Side-chain swaps in an antibody Fv against proteasome assembly chaperone 3

A phenylalanine at the end of a strand, just before a highly charged loop, marks this site on proteasome assembly chaperone 3 from Chalcidoidea. All structures are models, and every statement about binding is a prediction drawn from them, not a measurement.

Target, possibly one domain of the protein: MLSKSCAVIINDNHTDIVVNVYSNRVFLVLSQYKKLGSLVTVAKESVLREFNSDVYSTKVIFGKDEPEIHAASRYIAGELNFDKPLLVSICLKDFQVETLRAVVKAVKKIKPS

Starting Fv: VH: QVQLVQSGAEVKKPGSSVKVSCKASGGSISDSVISWVRQAPGQGLEWMGWILPIIGLTNYAQKFQGRVIITADESSNTAYMELNSLKSEDTAVYYCAKPQEIRNPYTGDYSEEGLGIWGQGTMVTVSS VL: DIVLTQTPLSLPVSLGDQASISCRSSQSLLDSSGNSYLHWYLQKPGQSPKLLIYKVSNRLSGVPDRFSGSGSGTDFTLKISRVEAEDLGVYFCSQDGLDGIVTFGAGTKLELK

This is the structural model for those sequences.
């Protein structure tokens, strides 16, 4: 398991970010309250490979199930484009576009290429 | 349809340990949070902890921290709960449970809600 | 810690009566989208608990429409419009939306007068 972390300030909120790379998936922790938020699994849906587009399925497997969490998880997965399925722990104050962009930027700085 | 089948009843002496198994059929436990809940005779339900098998992530109730070990074996589709340093007040029925999968009809998104699927329970009796 | 308080602890009824069971949370279960993460279970003698209602008011498939849940935030109610013999047992409320933990109420025994 490879593990990298950082702490950033997003809209005056201290934000802890952890990227843990397992053999079978990536576990991404996004925490603004030092809490384990909602746990969301994110996977690419691709039955036939003739289409040139990524479709993501999401499932909240524990915690709060809000439409914004599903949308945020799909956005984060699409922007980060890991080569493994994503498990994300999300505990964010808000899911505004500017917050998600800042999160993606911070994760990209610690994500290996 | 997912089913959870638990190991049989056990009688234990104080100070010993017990390990209860919970085998799933009809679906995988790998990407679901599996909870363990106990119920002492005539009492209510008490959550002990959960595991997410795919990465081995656990969360324990503070009361059981240091005494409970929850594990899973993905290849056998089985979760385990081990409770150490048993006392007479640990006499209870021990359940494993997993959430109910729900599909949002408007978005098509899935979630797992509540504890919709329960094992049959395992009676553990602790007596001298 | 989050405490769920159920009232009454014992509810004697006649068949055909309306029954009402209360659950009060020590902390708000409300999220930013207006959802509350409170669930209702029925346990019949000698059986495992059975999930009836998730997220306050959503009946599982196969649960009769005489069961209805309501409430928000800290105060929740389960109603049975016409009690039948199969409804007798112990009802539990539960939360799983806060702090990565699961909490149960103490239970309400629905029993014949």
């Amino acid at each position: 398991m490879l593990s990298k972390s950082c702490a950033v300030i997003i809209n005056d909120n201290h934000t802890d970010i952890v990227v843990n790379v397992y053999s079978n998936r990536v576990f991404l922790v996004l925490s603004q309250y030092k809490k384990l938020g909602s746990l969301v699994t994110v996977a690419k849906e691709s039955v036939l490979r003739e289409f040139n587009s990524d479709v993501y399925s999401t499932k909240v497997i524990f915690g709060k199930d809000e439409p914004e969490i599903h949308a945020a998880s799909r956005y984060i997965a699409g922007e980060l484009n890991f080569d493994k399925p994503l498990l994300v722990s999300i505990c964010l104050k808000d899911f505004q576009v500017e917050t998600l962009r800042a999160v993606v930027k911070a994760v990209k700085k610690i994500k290996p290429s | 349809q997912v089913q959870l089948v638990q190991s049989g009843a056990e009688v234990k002496k104080p100070g010993s340990s017990v390990k209860v198994s919970c085998k799933a059929s009809g679906g995988s436990i790998s990407d679901s949070v599996i909870s363990w809940v106990r119920q002492a005779p005539g009492q209510g339900l008490e959550w002990m902890g959960w595991i997410l098998p795919i990465i081995g992530l656990t969360n324990y109730a503070q009361k059981f921290q240091g005494r409970v070990i929850i594990t899973a074996d993905e290849s056998s589709n089985t979760a385990y709960m081990e409770l150490n340093s048993l006392k007479s007040e640990d006499t209870a029925v021990y359940y494993c449970a997993k959430p109910q999968e729900i599909r949002n009809p408007y978005t098509g998104d899935y979630s797992e809600e509540g504890l919709g699927i329960w094992g049959q329970g395992t009676m553990v009796t602790v007596s001298s | 810690d989050i405490v769920l308080t159920q009232t009454p602890l014992s509810l004697p009824v006649s068949l055909g009566d309306q029954a009402s069971i209360s659950c009060r949370s020590s902390q708000s279960l409300l999220d930013s989208s207006g959802n509350s993460y409170l669930h209702w279970y029925l346990q019949k003698p000698g059986q495992s608990p059975k999930l009836l209602i998730y997220k306050v008011s959503n009946r599982l498939s196969g649960v009769p429409d005489r069961f209805s849940g309501s409430g928000s935030g800290t105060d929740f109610t389960l109603k049975i419009s016409r009690v039948e013999a199969e409804d007798l047992g112990v009802y539990f409320c539960s939360q799983d939306g806060l702090d990565g933990i699961v909490t149960f109420g103490a239970g309400t025994k629905l029993e014949l007068k």

Heavy- and light-chain residues carry the prefixes H: and L:, and target residues have none. Numbering is sequential along each chain rather than by an antibody scheme. At the start, that phenylalanine, F62, touches both chains. CDR-H2 covers F27 and L87, CDR-H3 pairs with the backbone at T58 and V60, and CDR-L1 faces K64 to E68. Each mutant is made from the best design so far and compared with it.

The mutant H:L52F with L:V102I is expected to reduce affinity. The CDR-H2 phenylalanine keeps I61 and L87 and adds L39, but the isoleucine only grazes F62, which also loses H:V33. The extra bulk may unsettle the hydrophobic packing, and the starting design stays.

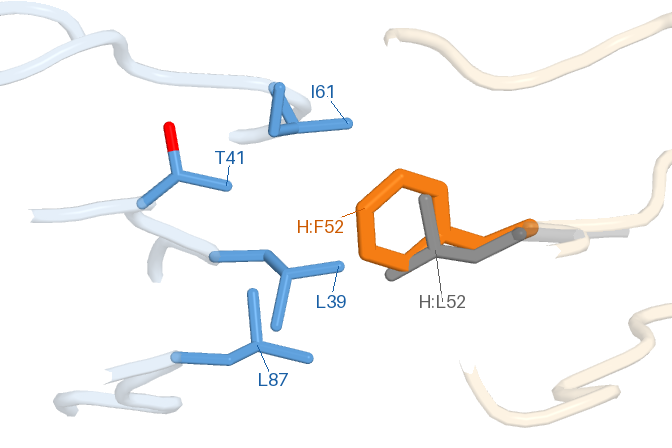
H:L52F near L39, I61 and L87, with the old side chain gray, the new one orange and target residues blue. In every panel, a dashed line is a polar contact in that particular model; some don't hold up in repeat predictions, and the text doesn't count them.

Together, H:D109Y, L:D31Y and L:S32N are expected to enhance affinity greatly. H:Y109 trades a salt bridge with helix residue R74 for packing and a hydrogen bond, while still touching H70. L:Y31 removes a negative charge beside E66 and hydrogen-bonds to E68. L:N32 gives up the serine's bond to E66, which L:S33 and L:N35 now engage. Less repulsion and broader packing plausibly both help, and all three swaps are carried forward.

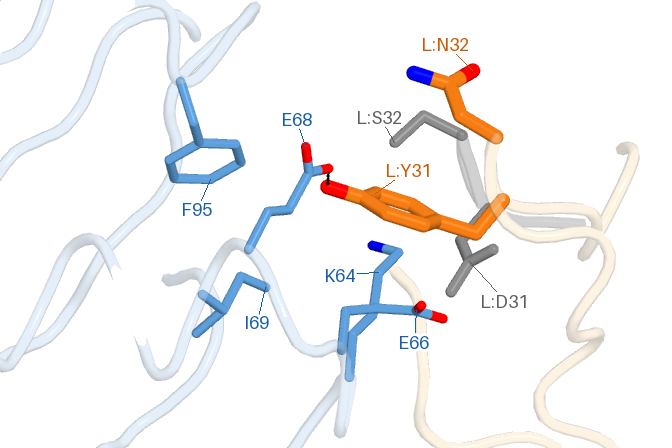
L:D31Y and L:S32N near K64, E66 and E68.

A large reduction in affinity is expected from H:Y109R with L:Y31H. The histidine preserves the hydrogen bond to E68, but the arginine loses the tyrosine's hold on H70 and R74 and sets a positive charge beside the latter. Repulsion is a likely contributor, and neighboring H:Y110 also loses its backbone pairing with V60. Both tyrosines stay.

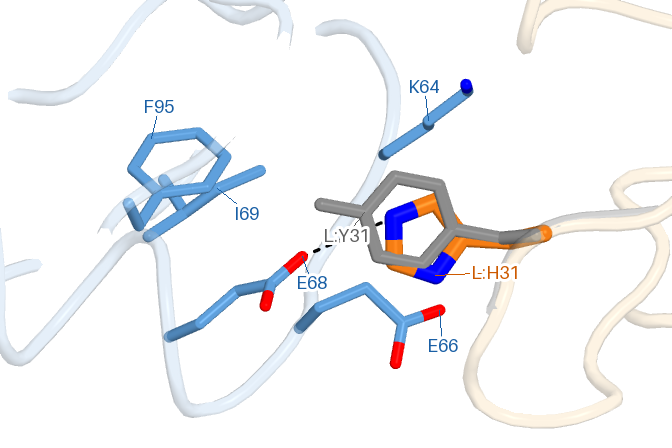
L:Y31H near K64, E66 and E68.

Combining H:E112Q, L:Y37W and L:D96S is expected to reduce affinity. The glutamine still contacts V60 and I61, and the serine still touches F62. The tryptophan lies along G63 to E66 but lacks the tyrosine's hydrogen bonds to D65 and E66. These losses may outweigh new backbone bonds to G63, K64, L36 and G37, and the mutant is set aside.

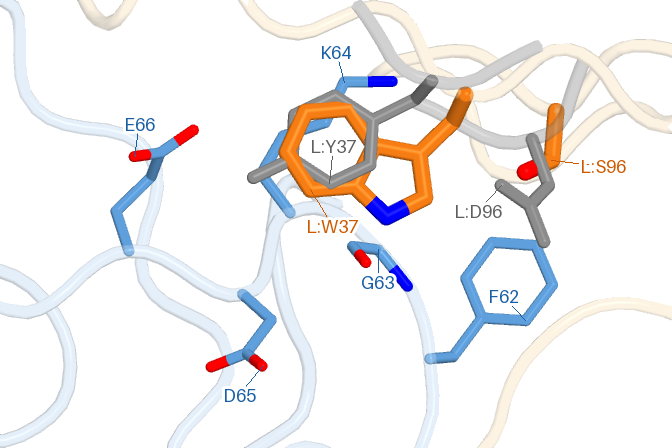
L:Y37W and L:D96S beside the stretch from F62 to E66.

With H:D31G and L:D99E, affinity is expected to fall sharply. The glutamate maintains the salt bridge to K35, whereas the CDR-H1 glycine gives up one to R25. Farther away, L:K55 loses its bridge to D65. Weaker charge pairing may account for the drop, and neither swap is kept.

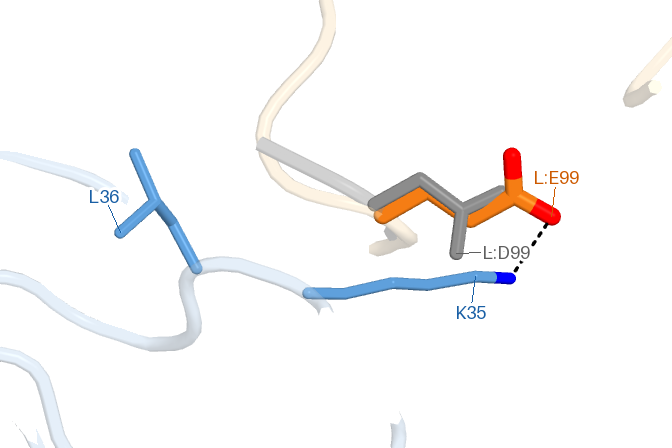
L:D99E near K35 and L36.

The mutant carrying H:E113I, H:G116A and L:D99F is expected to enhance affinity. The isoleucine removes a negative charge near D65, probably easing repulsion, while position H:116 makes no lasting contact before or after. In CDR-L3, phenylalanine packs against K35 in place of the salt bridge, as a lysine's long hydrocarbon stem allows. The individual contributions are unresolved, and all three join the best design so far.

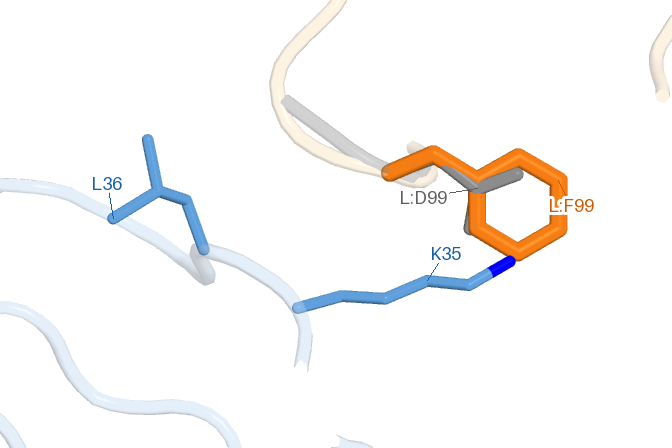
L:D99F near K35 and L36.

Pairing L:Y31G with L:G100V is expected to enhance affinity. Valine turns a marginal contact into packing against L36, G37 and F62, though the heavy chain loses touch with L36. Glycine surrenders the tyrosine's contacts with K64, E66 and E68, but L:N32 takes over the hydrogen bond to E68 and the L:S33 backbone bonds to E66. The ring therefore seems dispensable when its neighbors can reach the acidic residues. Both swaps are carried forward.

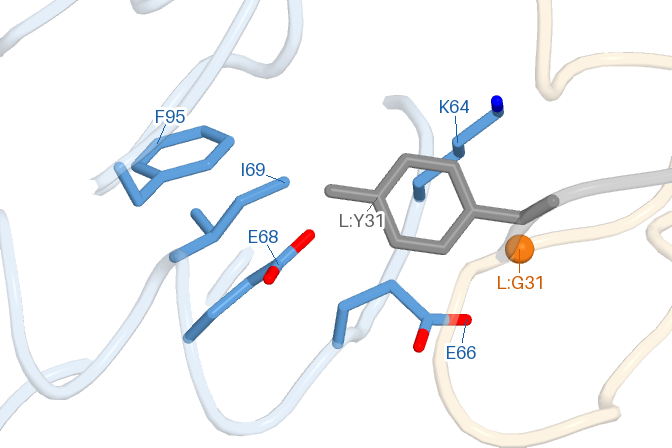
L:Y31G near K64, E66 and E68.

H:I55Y with H:Y110W is expected to reduce affinity. The tyrosine retains the isoleucine's packing on Y22, R25, F27 and L87 and adds hydrogen bonds to the V26 and L87 backbone. The tryptophan preserves contact with K59 and V60. Although H:I54 shifts its backbone bond from N24 to R25, the contacts do not clearly explain the decline. The mutant is dropped.

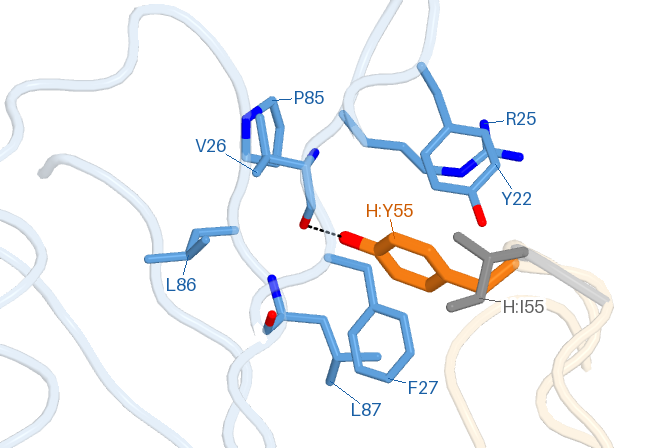
H:I55Y among Y22, R25, V26, F27 and L87.

For H:I55W, H:L57V and L:L30Y, the expectation is a large reduction in affinity. The valine still touches F27, and L:Y30 gains a backbone bond to K64. The tryptophan, however, leaves Y22 and F27 for P85 and L86, and H:I54 loses N24 and R25. A bulky ring at H:55 may displace its neighbor, which would also fit the tyrosine variant. None of these swaps is kept.

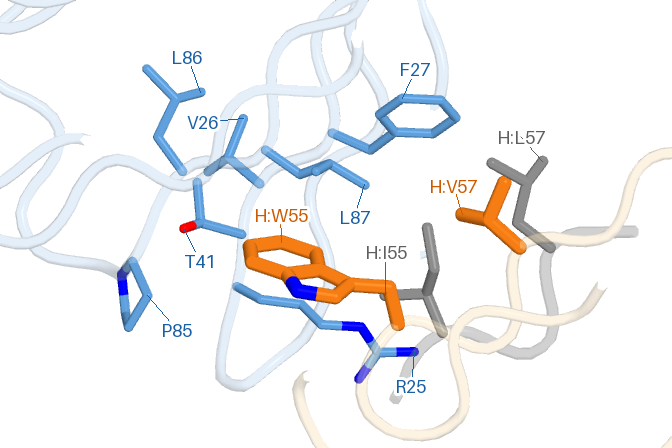
H:I55W and H:L57V near R25, F27, P85, L86 and L87.

H:W50M with L:I101V is expected to leave affinity about unchanged. Methionine loses the tryptophan's packing on F62 and scarcely reaches L39, while either residue at L:101 only brushes F62. H:L57 and L:V100 now contact L39, perhaps compensating. The best design so far stays as it is.

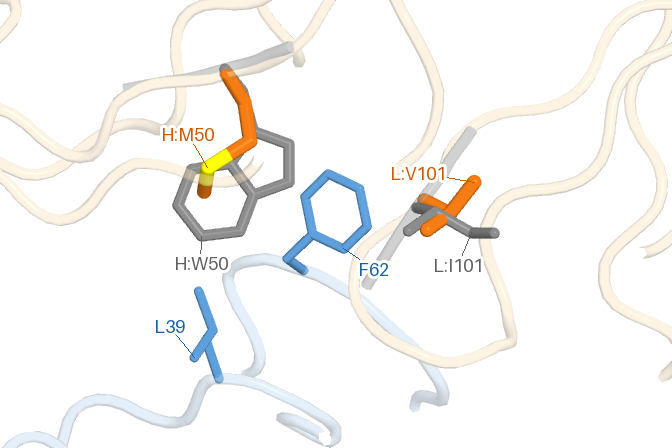
H:W50M and L:I101V near L39 and F62.

Lower affinity is expected when H:I54Y, H:Y110D and L:Y37R are combined. Both heavy-chain swaps preserve the earlier contacts, including the backbone bonds to N24 and V60. The arginine forms a salt bridge with D65 and bonds to the V60 and I61 backbone, but abandons K64 and E66. H:Y109 also loses its hydrogen bond to R74. The gains apparently fail to cover these losses, and the mutant is discarded.

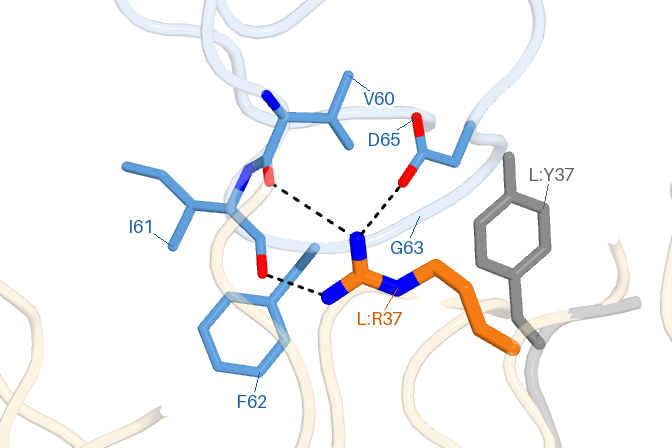
L:Y37R near V60, I61 and D65, with the old binder laid onto the new pose.

H:E112F, L:Y37Q and L:D96F together are expected to reduce affinity greatly. H:F112 packs on V60 and I61 but loses the glutamate's salt bridge to K59 and its backbone pairing with V60. L:Q37 lets go of K64 to E66, and L:F96 of F62. The binder shifts on the target, plausibly because several anchors go at once, and the swaps are not retained.

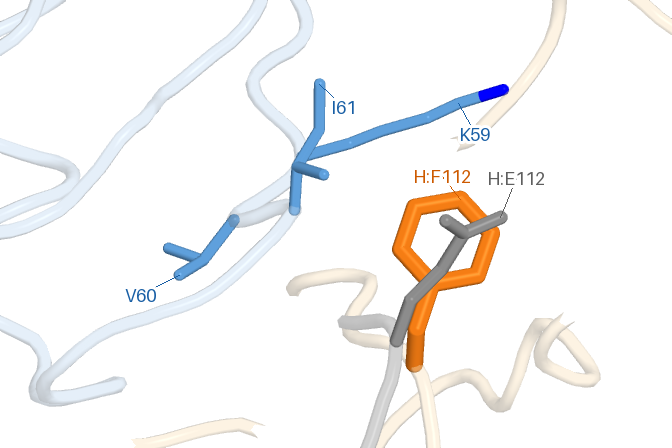
H:E112F beside K59, V60 and I61.

The mutant with L:G31N, L:Y37R and L:L98H is expected to reduce affinity. The asparagine adds contacts with K64 and E66, and the histidine loses only a faint touch on K64. Arginine again pairs with D65 while giving up K64 and E66, suggesting that a salt bridge does not replace the tyrosine's broad fit along this loop. The best design so far is unchanged.

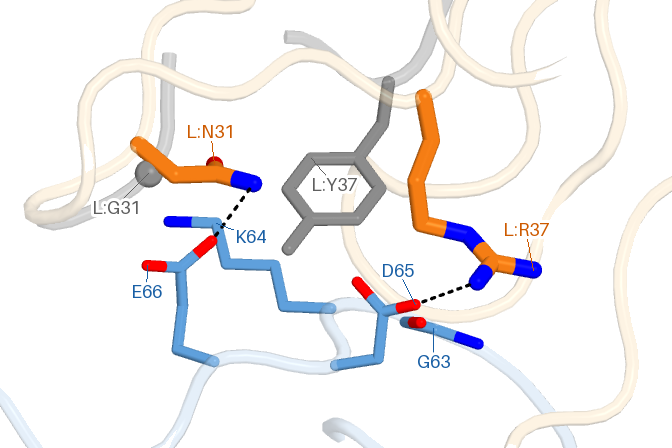
L:Y37R and L:G31N beside G63, K64, D65 and E66.

Affinity is expected to drop steeply with H:I54L, L:D96F and L:F99R. The leucine keeps R25 but loses the backbone bond to N24, and L:F96 again fails to hold F62. At L:99, the phenylalanine had come to rest against Y33, K35 and C91, all of which the arginine leaves, perhaps repelled by K35. None of the three is adopted.

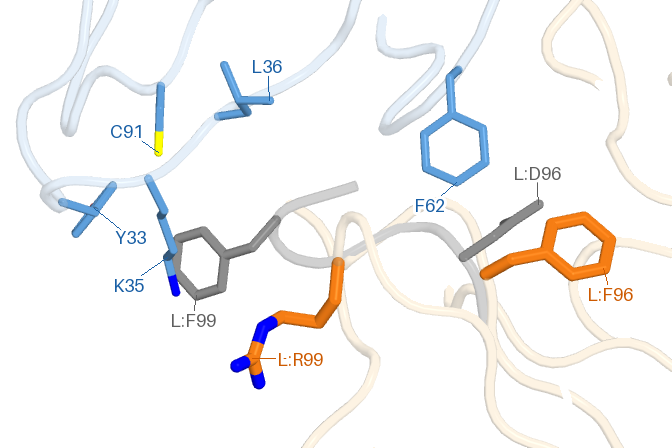
L:F99R and L:D96F near Y33, K35, F62 and C91.

The swaps H:V33L, L:N32T and L:S33N are expected to reduce affinity greatly. The leucine keeps F62 and adds L39. In CDR-L1, however, the threonine directs its hydrogen bond to E66 instead of E68, and the asparagine loses the serine's bonds to E66. L:F99 also leaves Y33 and C91. A weakened hydrogen-bond network may be partly responsible, and the mutant is set aside.

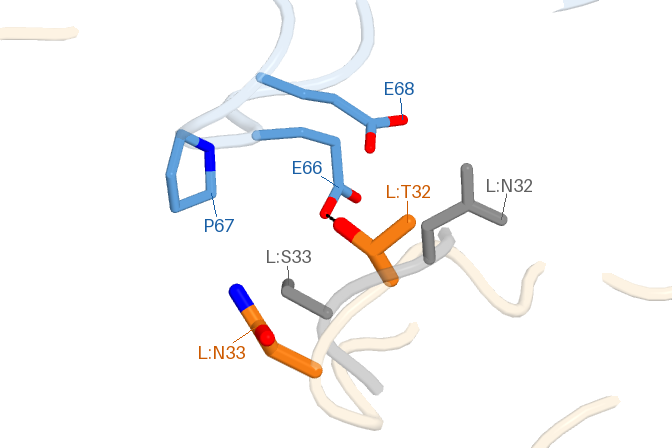
L:N32T and L:S33N near E66, P67 and E68.

The best design overall carries H:D109Y, H:E113I, H:G116A, L:D31G, L:S32N, L:D99F and L:G100V. Its modeled interface is confident, and its predicted affinity is far higher than at the start.

Final Fv: VH: QVQLVQSGAEVKKPGSSVKVSCKASGGSISDSVISWVRQAPGQGLEWMGWILPIIGLTNYAQKFQGRVIITADESSNTAYMELNSLKSEDTAVYYCAKPQEIRNPYTGYYSEIGLAIWGQGTMVTVSS VL: DIVLTQTPLSLPVSLGDQASISCRSSQSLLGNSGNSYLHWYLQKPGQSPKLLIYKVSNRLSGVPDRFSGSGSGTDFTLKISRVEAEDLGVYFCSQDGLFVIVTFGAGTKLELK

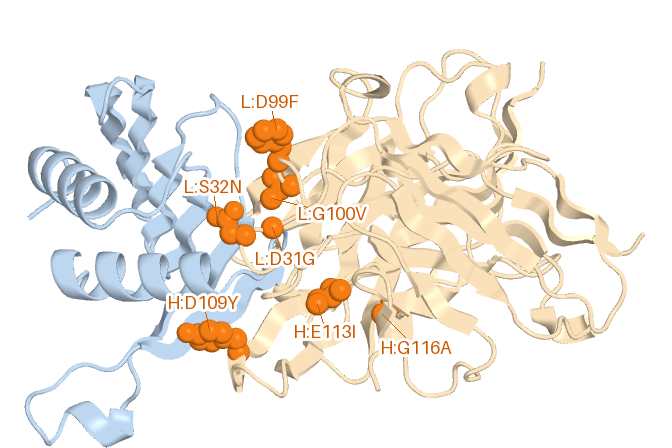
The final complex, with the target pale blue, the binder pale orange and side chains that differ from the start as orange spheres.

Because every mutant combines swaps, single-position preferences remain inferences. On the hydrophobic face, the predictions favor moderate aliphatic side chains: H:L52 on I61 and L87, H:I55 between Y22 and F27, and H:V33, L:V100 and L:V102 around F62. Aromatic rings suit the flanks, with H:Y109 on H70 and R74 and L:F99 on Y33, K35 and C91. At the acidic stretch from D65 to E68, the models favor neutral hydrogen-bonding residues, namely L:N32, L:S33 and L:Y37. They also favor keeping the backbone bonds of H:I54 to N24 and of H:Y110 and H:E112 to V60, along with acids facing R25 (H:D31) and K59 (H:E101 and H:E112). They disfavor acids at L:31 and H:113, arginine at H:109 or L:99, large rings at H:52, H:55 or L:96, and replacement of the tyrosine at L:37.